Side-chain swaps in a minibinder against a DUF4180 protein

The starting design was an 84-residue helical minibinder, modelled with its third helix lying across a mostly helical face of the target, a DUF4180 domain-containing protein from a Spirochaetota bacterium. Every structure here was computed, and every judgment about binding was inferred from those models without any measurement.

Target sequence: MQFEKRDSPVGTVAVVTMLTNRIEDTGDFLDVLASGASDALVLKVEHLNPAFFDLKTGIAGDMLQKVSTYGKRLLIVGDFDDVESEALRDFIRESNRTGRGVFSNSLETGIAALR

Starting binder sequence: MTLEEALDFLKKELEEIEKNSEGMSLEERKEYLIEKLKEVKKKAFEFYDEFGDPVFLAIFYQFEEKSLDEFGDEEAEKIIKEIN

Here is the predicted structure of the unmutated complex.
């Protein structure tokens, strides 16, 4: 896996530029999170198994718990305008307000929103 | 209380809700869930306000969607409106 390092309001950011394999579960997510060696991790939506965005699976909560335990921040870059689940839309909106888990259609805007 | 202790407390509350609803009829479970989801949503948002961490909301919304899956879309929407 390959990372590009950037600066942000929360310190260094590891932007994933290449993954050999898609992140399928929370174990894979943790491996990527640890490998970046930065204060924040940036992923694209396509780097994740779609199950991460199906709230009933419980995977989103597990992911965010790992982020919290390791004292890091997370940005996911993708298109979230057409999310059909009201719960997921509400969660994304509230998470964006925190700046700890940011969902954005823009890398630069997303990085600037980290807190 | 630490963030980890708050998460554990919230998860235990959710497990209790699942356990206590076992064996209820669909209508009994609906009434029980409306009451209990209101209570746990309030707690989750209190932890969210205290710790500034979206994990508390993820845990709640995951449980809400899972719990209401059996009621069908129209009925689940009505329950969610009543919880809010």
């Amino acid at each position: 896996m390959q990372f590009e390092k950037r600066d942000s309001p929360v310190g260094t950011v590891a932007v994933v530029t290449m993954l050999t394999n898609r992140i399928e579960d929370t174990g894979d997510f943790l491996d990527v999170l640890a490998s970046g060696a930065s204060d924040a991790l940036v992923l694209k939506v396509e780097h994740l198994n779609p199950a991460f965005f199906d709230l009933k699976t419980g995977i989103a909560g597990d992911m965010l718990q790992k982020v919290s335990t390791y004292g890091k921040r997370l940005l996911i870059v993708g298109d979230f305008d057409d999310v059909e689940s009201e719960a997921l839309r509400d969660f994304i909106r509230e998470s964006n307000r925190t700046g700890r888990g940011v969902f954005s259609n823009s890398l630069e805007t997303g990085i600037a929103a980290l807190r | 209380m630490t963030l980890e202790e708050a998460l554990d407390f919230l998860k235990k509350e959710l497990e209790e809700i699942e356990k206590n609803s076992e064996g209820m009829s669909l209508e009994e479970r609906k009434e029980y869930l409306i009451e209990k989801l209101k209570e746990v949503k309030k707690k989750a948002f209190e932890f969210y306000d205290e710790f500034g961490d979206p994990v508390f909301l993820a845990i709640f919304y995951q449980f809400e969607e899972k719990s209401l899956d059996e009621f069908g879309d129209e009925e689940a929407e009505k329950i969610i409106k009543e919880i809010n």

At the centre, binder Pro54, Val55, Ala58 and Tyr61 covered a greasy patch formed by target Leu64 and Phe91. At one end, binder Tyr48, Gly52 and Asp53 met target Glu94, Thr98, Arg100 and Ser68. At the other, binder Gln62, Glu65 and Asp69 lay against the target around Leu55 and Lys56. From the binder's first helix, Leu7 and Lys11 reached target Gln65. All swaps below were made in the binder.

Variant 1. Phenylalanine in place of both Leu3 and Tyr48 was expected to help. Phe3 rested on target Ser68, which leucine had only grazed. Phe48 gave up the tyrosine's hydrogen bonds to target Glu94 and lay against Glu94 and Thr98 instead. Close nonpolar contact may have been worth more here than a hydroxyl, although this variant did not separate the swaps. It became the current lead.

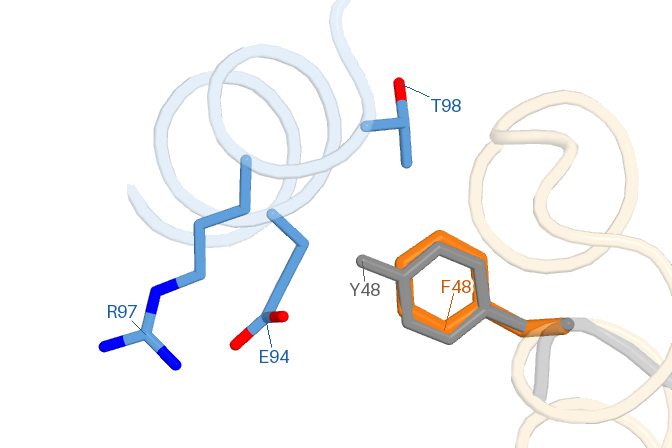
Phenylalanine in place of Tyr48 near target Glu94 and Thr98, with the old side chain gray, the new one orange and target residues blue. In every panel, a dashed line is a polar contact in that particular model; some don't hold up in repeat predictions, and the text doesn't count them.

Variant 2. Glutamine in place of Glu4, leucine in place of Phe51 and phenylalanine in place of Leu57 were together expected to hurt badly. Positions 4 and 51 had little or no target contact before or after. Phe57 spread from target Glu94 onto Phe91 and Thr98, but binder Phe48 lost Glu94 and binder Pro54 lost Phe91. The larger ring may have displaced its neighbours, and the swaps were dropped.

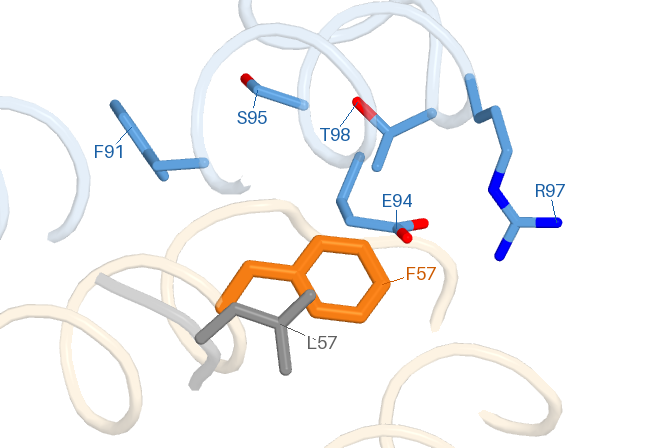
Phenylalanine in place of Leu57, with target Phe91, Glu94 and Thr98.

Variant 3. With serine in place of Asp53, isoleucine in place of Gln62 and aspartate in place of Glu65, a large loss of binding was predicted. The binder could no longer be placed reliably, so no new contacts could be read. The original residues had all made hydrogen bonds, to target Ser68, the Gly61 backbone and Ser85 respectively. Shorter or nonpolar replacements might not supply these, but no single swap could be blamed.

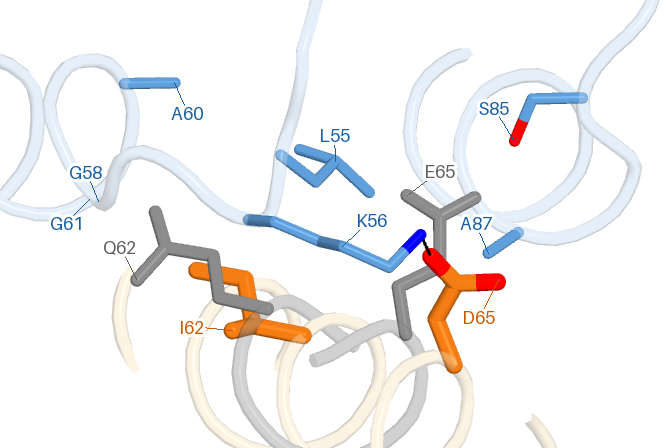
Aspartate in place of Glu65 and isoleucine in place of Gln62, with target Leu55, Gly61 and Ser85.

Variant 4. Asparagine in place of Asp53, on its own, was expected to hurt. The amide kept the hydrogen bond to target Ser68 and also touched target Arg100. Since shape and bonding were largely preserved, the likely cost was the loss of a negative charge near that arginine. Asp53 stayed.

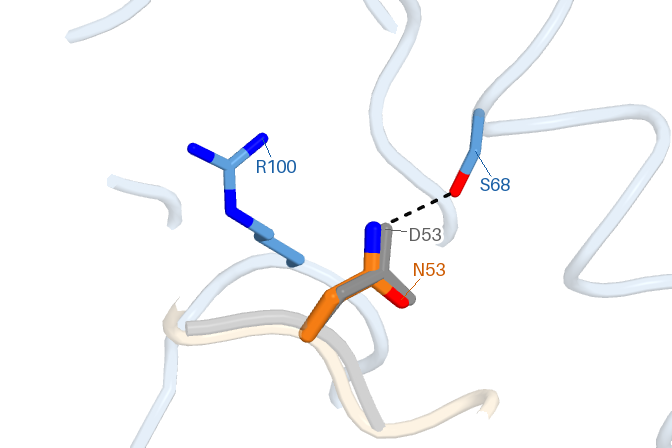
Asparagine in place of Asp53, with target Ser68 and Arg100.

Variant 5. Asparagine in place of Leu7, lysine in place of Ala58 and valine in place of Glu65 were expected to do serious harm. The model gave no dependable arrangement of the complex. Leu7 had leaned on target Gln65, Ala58 had faced target Phe91, and Glu65 had bonded to target Ser85. A charge beside an aromatic patch and the removal of a hydrogen-bonding group were both plausible causes.

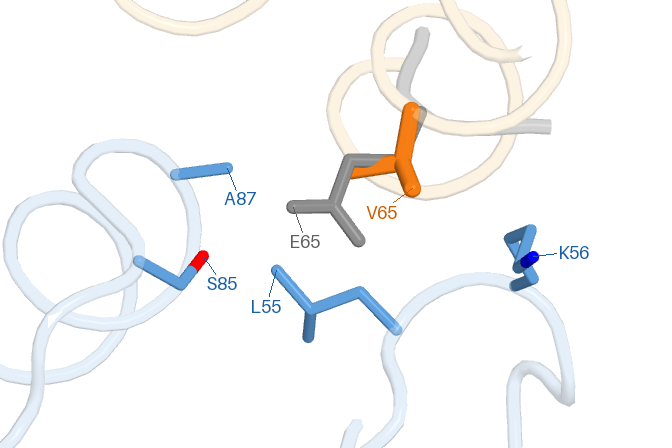
Valine in place of Glu65, with target Leu55, Ser85 and Ala87.

Variant 6. Glycine in place of Gln62 was expected to help. Glutamine had touched target Leu55 and Gly58 and bonded to the backbone of target Gly61. Glycine only brushed target Leu55 and Lys56, and binder Glu65 also lost contact with Leu55. The contacts did not explain the gain, though removing a long side chain may have relieved crowding. This variant took over as the current lead.

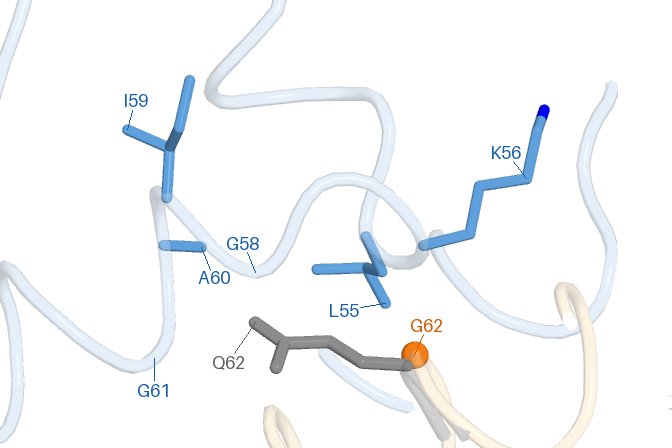
Glycine in place of Gln62, with target Leu55, Lys56, Gly58 and Gly61.

Variant 7. Leucine in place of Phe3, with alanine in place of Val40, was expected to make little difference. Position 3 went back to skimming target Ser68, and position 40 stayed clear of the target. This hinted that Phe48 had mattered more than Phe3 in variant 1. The current lead was kept.

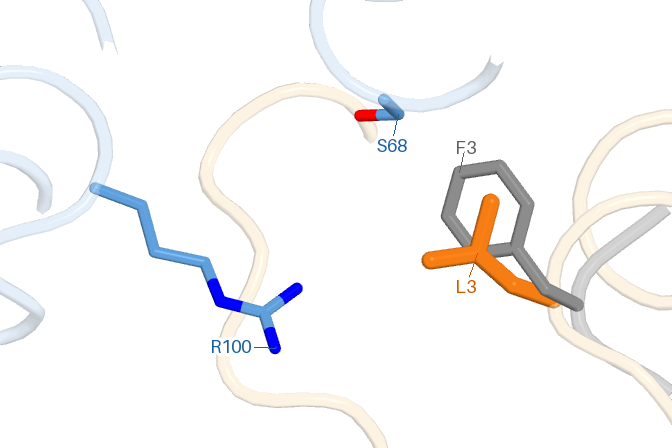
Leucine in place of Phe3, with target Ser68 and Arg100.

Variant 8. Lysine in place of Pro54 was expected to hurt severely. Proline had nestled against target Phe91, Ser95 and Thr98. Lysine kept Phe91 but left the other two, extending toward target Leu64 and Gly101, while binder Glu64 came close to the like charge of target Asp90. A long, charged chain probably suited this partly buried spot poorly, and proline is also well suited to the start of a helix.

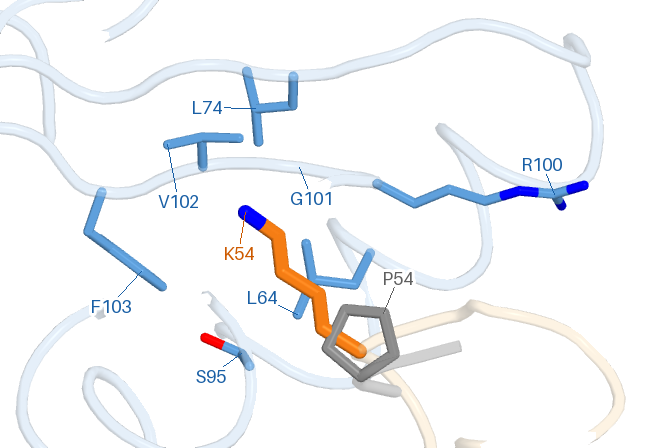
Lysine in place of Pro54, with target Leu64, Ser95 and Gly101.

Variant 9. Aspartate in place of Gly52 and glutamate in place of Asp53 left predicted binding about where it was. Glycine had been only loosely near target Thr98 and Arg100, whereas Asp52 touched Thr98 and bonded to Arg100 through its backbone. Glu53 kept the bond to target Ser68 and formed a salt bridge with Arg100. The added contacts brought no net benefit, but the result fitted a preference for an acid at position 53. Neither swap was kept.

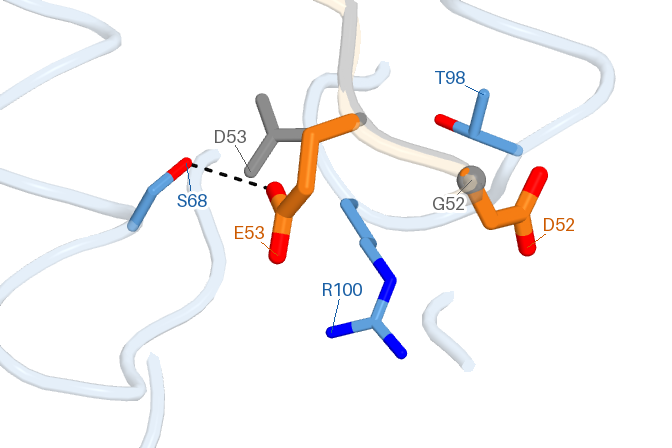
Aspartate in place of Gly52 and glutamate in place of Asp53, with target Ser68, Thr98 and Arg100.

Variant 10. Valine in place of Leu7 and phenylalanine in place of Leu57 were expected to hurt. Val7 still touched target Gln65, and the first helix gained polar links to target Gln65, Thr69 and Asp62. Phe57 added target Phe91 to its contact with Glu94, but once again binder Phe48 lost Glu94 and binder Pro54 lost Phe91. The repeat of variant 2's pattern pointed toward the ring at position 57, without isolating it.

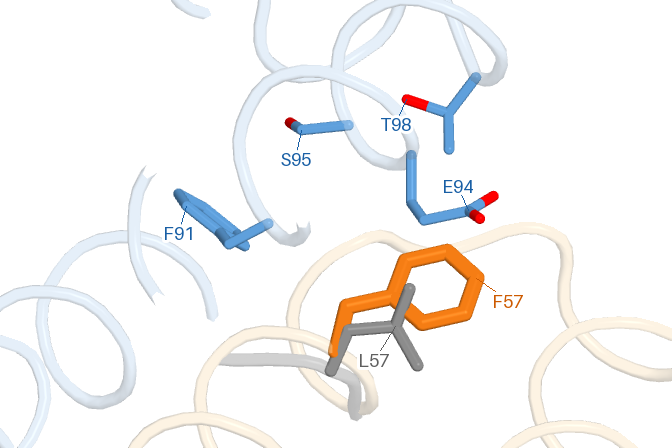
Phenylalanine in place of Leu57, with target Phe91 and Glu94.

Variant 11. Tyrosine in place of Phe48, paired with glycine in place of Ala58, was expected to hurt a great deal. Tyrosine restored the hydrogen bonds to target Glu94. Gly58, however, hardly reached target Phe91, and binder Pro54 lost that ring too. Removing the methyl group may have left a gap and loosened the helix, though the returning hydroxyl could have shared the blame.

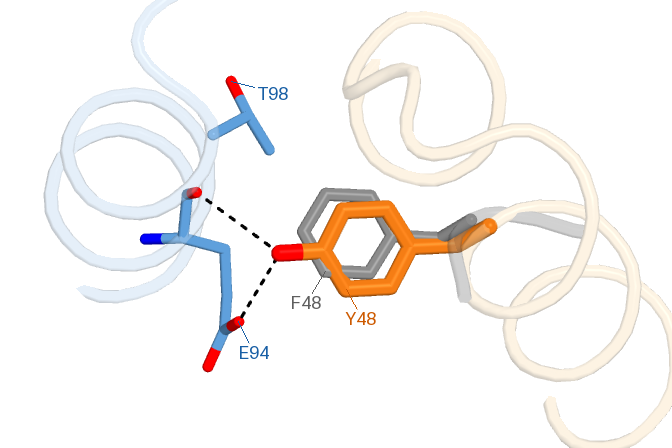
Tyrosine in place of Phe48, with target Glu94 and Thr98.

Variant 12. For tryptophan in place of Gly52, tyrosine in place of Leu57 and methionine in place of Tyr61, the expected harm was large. Trp52 made only glancing contact, and Tyr57 moved from target Glu94 to Asp90 and Phe91, bonding to Asp90. Met61 kept only target Ala87, where the tyrosine had also covered Asp90 and Phe91. Binder Phe3 and Phe48 lost their contacts, suggesting that the whole binder had shifted.

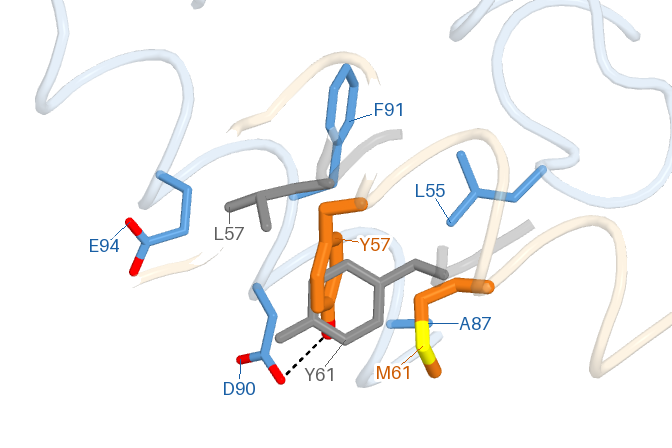
Methionine in place of Tyr61 and tyrosine in place of Leu57, with target Ala87, Asp90, Phe91 and Glu94.

Variant 13. Arginine in place of Lys41, lysine in place of Glu77 and arginine in place of Ile80 were expected to help. None of the old residues had held a steady contact with the target. Arg80, on the binder's fourth helix, now lay against target Glu86 and Ala87 and formed salt bridges with Glu86 and Asp90. Lys77 just reached Glu86, Arg41 stayed away, and binder Leu57 gained target Phe91. Positive charge facing this acidic patch was the likeliest explanation, although no swap was tested alone. All three went into the current lead.

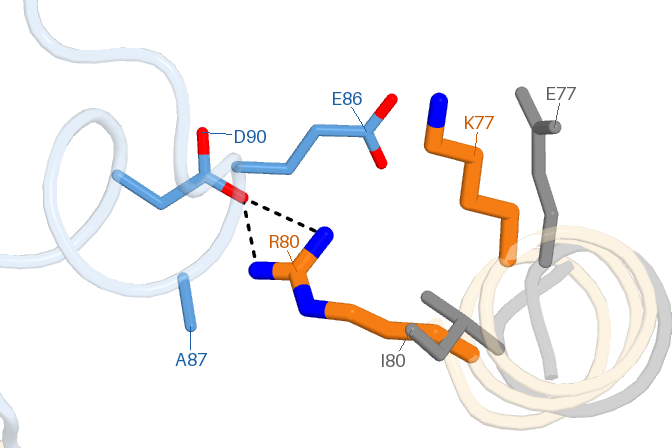
Arginine in place of Ile80 and lysine in place of Glu77, with target Glu86, Ala87 and Asp90.

Variant 14. Histidine in place of Phe3 was expected neither to help nor to hurt appreciably. The smaller, more polar ring made only faint contact with target Ser68. As in variant 7, loosening this contact seemed to cost little. Phe3 remained.

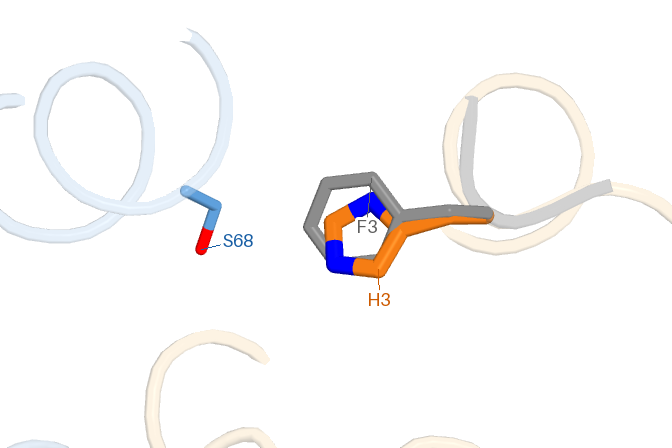
Histidine in place of Phe3, with target Ser68.

Variant 15. Serine in place of Gly52 and tyrosine in place of Val55 were expected to hurt sharply. Ser52 preserved the backbone bond to target Arg100. Valine had fitted against target Gly61, Leu64 and Gln65, and tyrosine lost Leu64 while bonding to Gln65. Binder Phe3, Leu7 and Lys11 all lost their contacts, so the bulky ring may have pushed the first helix away.

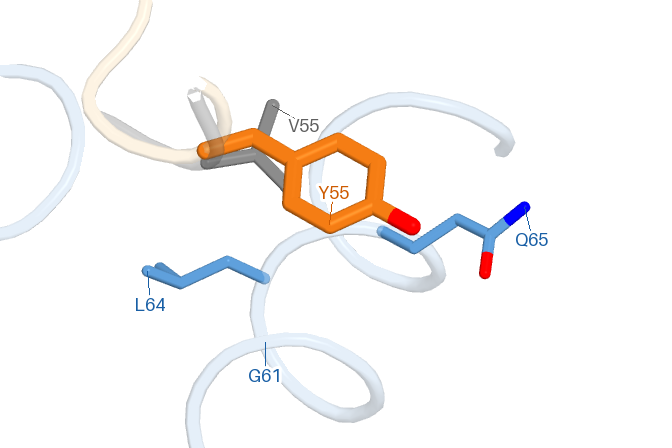
Tyrosine in place of Val55, with target Gly61, Leu64 and Gln65.

Variant 16. Tyrosine in place of Leu57, tryptophan in place of Ala58 and proline in place of Glu70 brought a steep predicted decline. Trp58 reached well beyond the alanine's contact with target Phe91, touching Leu55, Leu64, Leu88 and their neighbours. Meanwhile Tyr57 and binder Pro54 lost Phe91, binder Val55 lost Leu64, and binder Phe48 lost Glu94. The tryptophan may have wedged the surfaces apart. Position 70 never engaged the target, but proline could have disturbed the binder's helix.

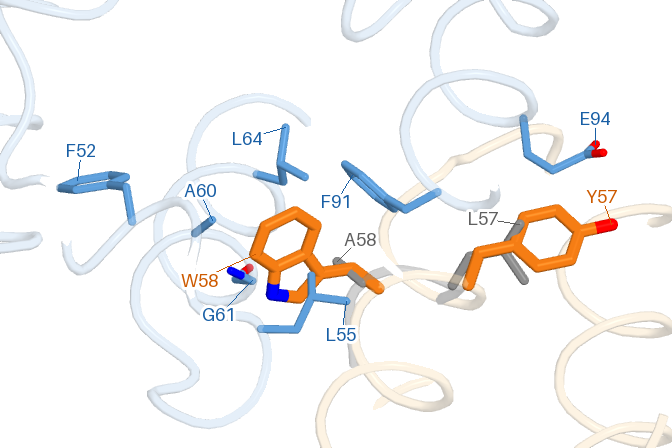
Tryptophan in place of Ala58 and tyrosine in place of Leu57, with target Leu55, Leu64, Phe91 and Glu94.

Variant 17. Phenylalanine in place of Ala58 and aspartate in place of Glu65 were expected to be very damaging. No trustworthy placement of the binder emerged. A ring may not have fitted where alanine met target Phe91, and the shorter acid may have fallen short of target Ser85. Either or both could have been responsible.

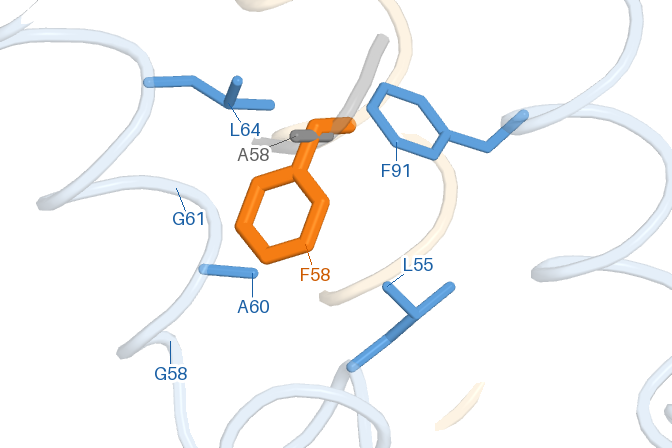
Phenylalanine in place of Ala58, with target Leu55, Leu64 and Phe91.

Variant 18. Lysine in place of Pro54, glutamine in place of Glu65 and serine in place of Asp69 were expected to hurt heavily. Lys54 left target Thr98, stretched toward Gly101 and Val102, and bonded to the Arg100 backbone. Gln65 escaped the like charge of target Asp54 but traded the Ser85 bond for bonds to the target backbone at Leu55 and Lys56. Ser69 lost a faint contact with target Lys56, and binder Tyr61 lost target Ala87. Lys54 had been harmful alone in variant 8, making it the main suspect.

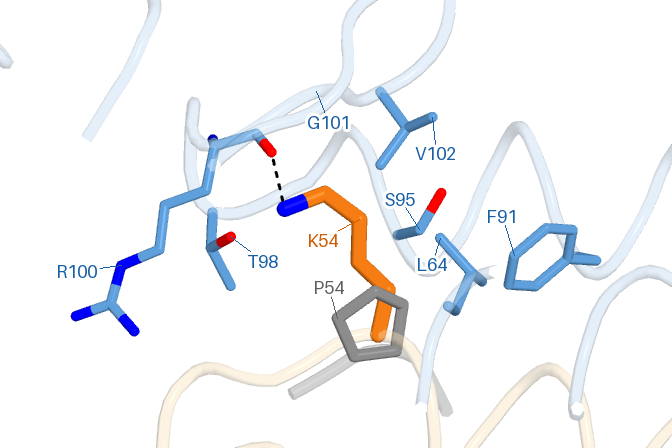
Lysine in place of Pro54, with target Phe91, Ser95, Arg100 and Gly101.

Variant 13 was the best design overall, with a confidently modelled interface and far better predicted binding than the start. It carried Phe3, Arg41, Phe48, Gly62, Lys77 and Arg80.

Final binder sequence: MTFEEALDFLKKELEEIEKNSEGMSLEERKEYLIEKLKEVRKKAFEFFDEFGDPVFLAIFYGFEEKSLDEFGDEEAKKIRKEIN

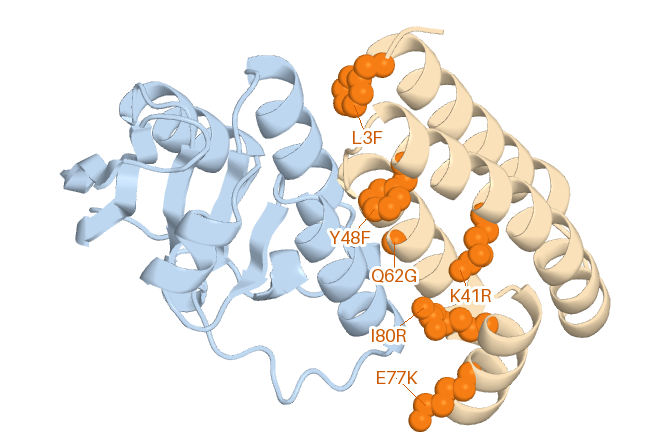
The whole final complex, with the target pale blue, the binder pale orange and the side chains that differ from the start as orange spheres.

The predictions favored a compact, nonpolar centre over target Leu64 and Phe91: proline at binder position 54, valine at 55, leucine at 57 and alanine at 58, flanked by Tyr61 and Phe48. They favored no side chain at binder position 62, an acid at 53 near target Ser68 and Arg100, and positive charge, most plausibly Arg80, facing target Glu86 and Asp90. Binder Leu7 and Lys11 against target Gln65, and binder Glu65 against target Ser85, appeared worth keeping, though none was tested alone, while position 3 was tolerant. The predictions disfavored lysine at binder position 54 and asparagine at 53. In combined swaps, they also disfavored aromatic rings at 55, 57 or 58, and lysine or glycine at 58. Extra contacts from a large central side chain repeatedly came at the expense of its neighbours, so the models favored a close fit across this face over added bulk.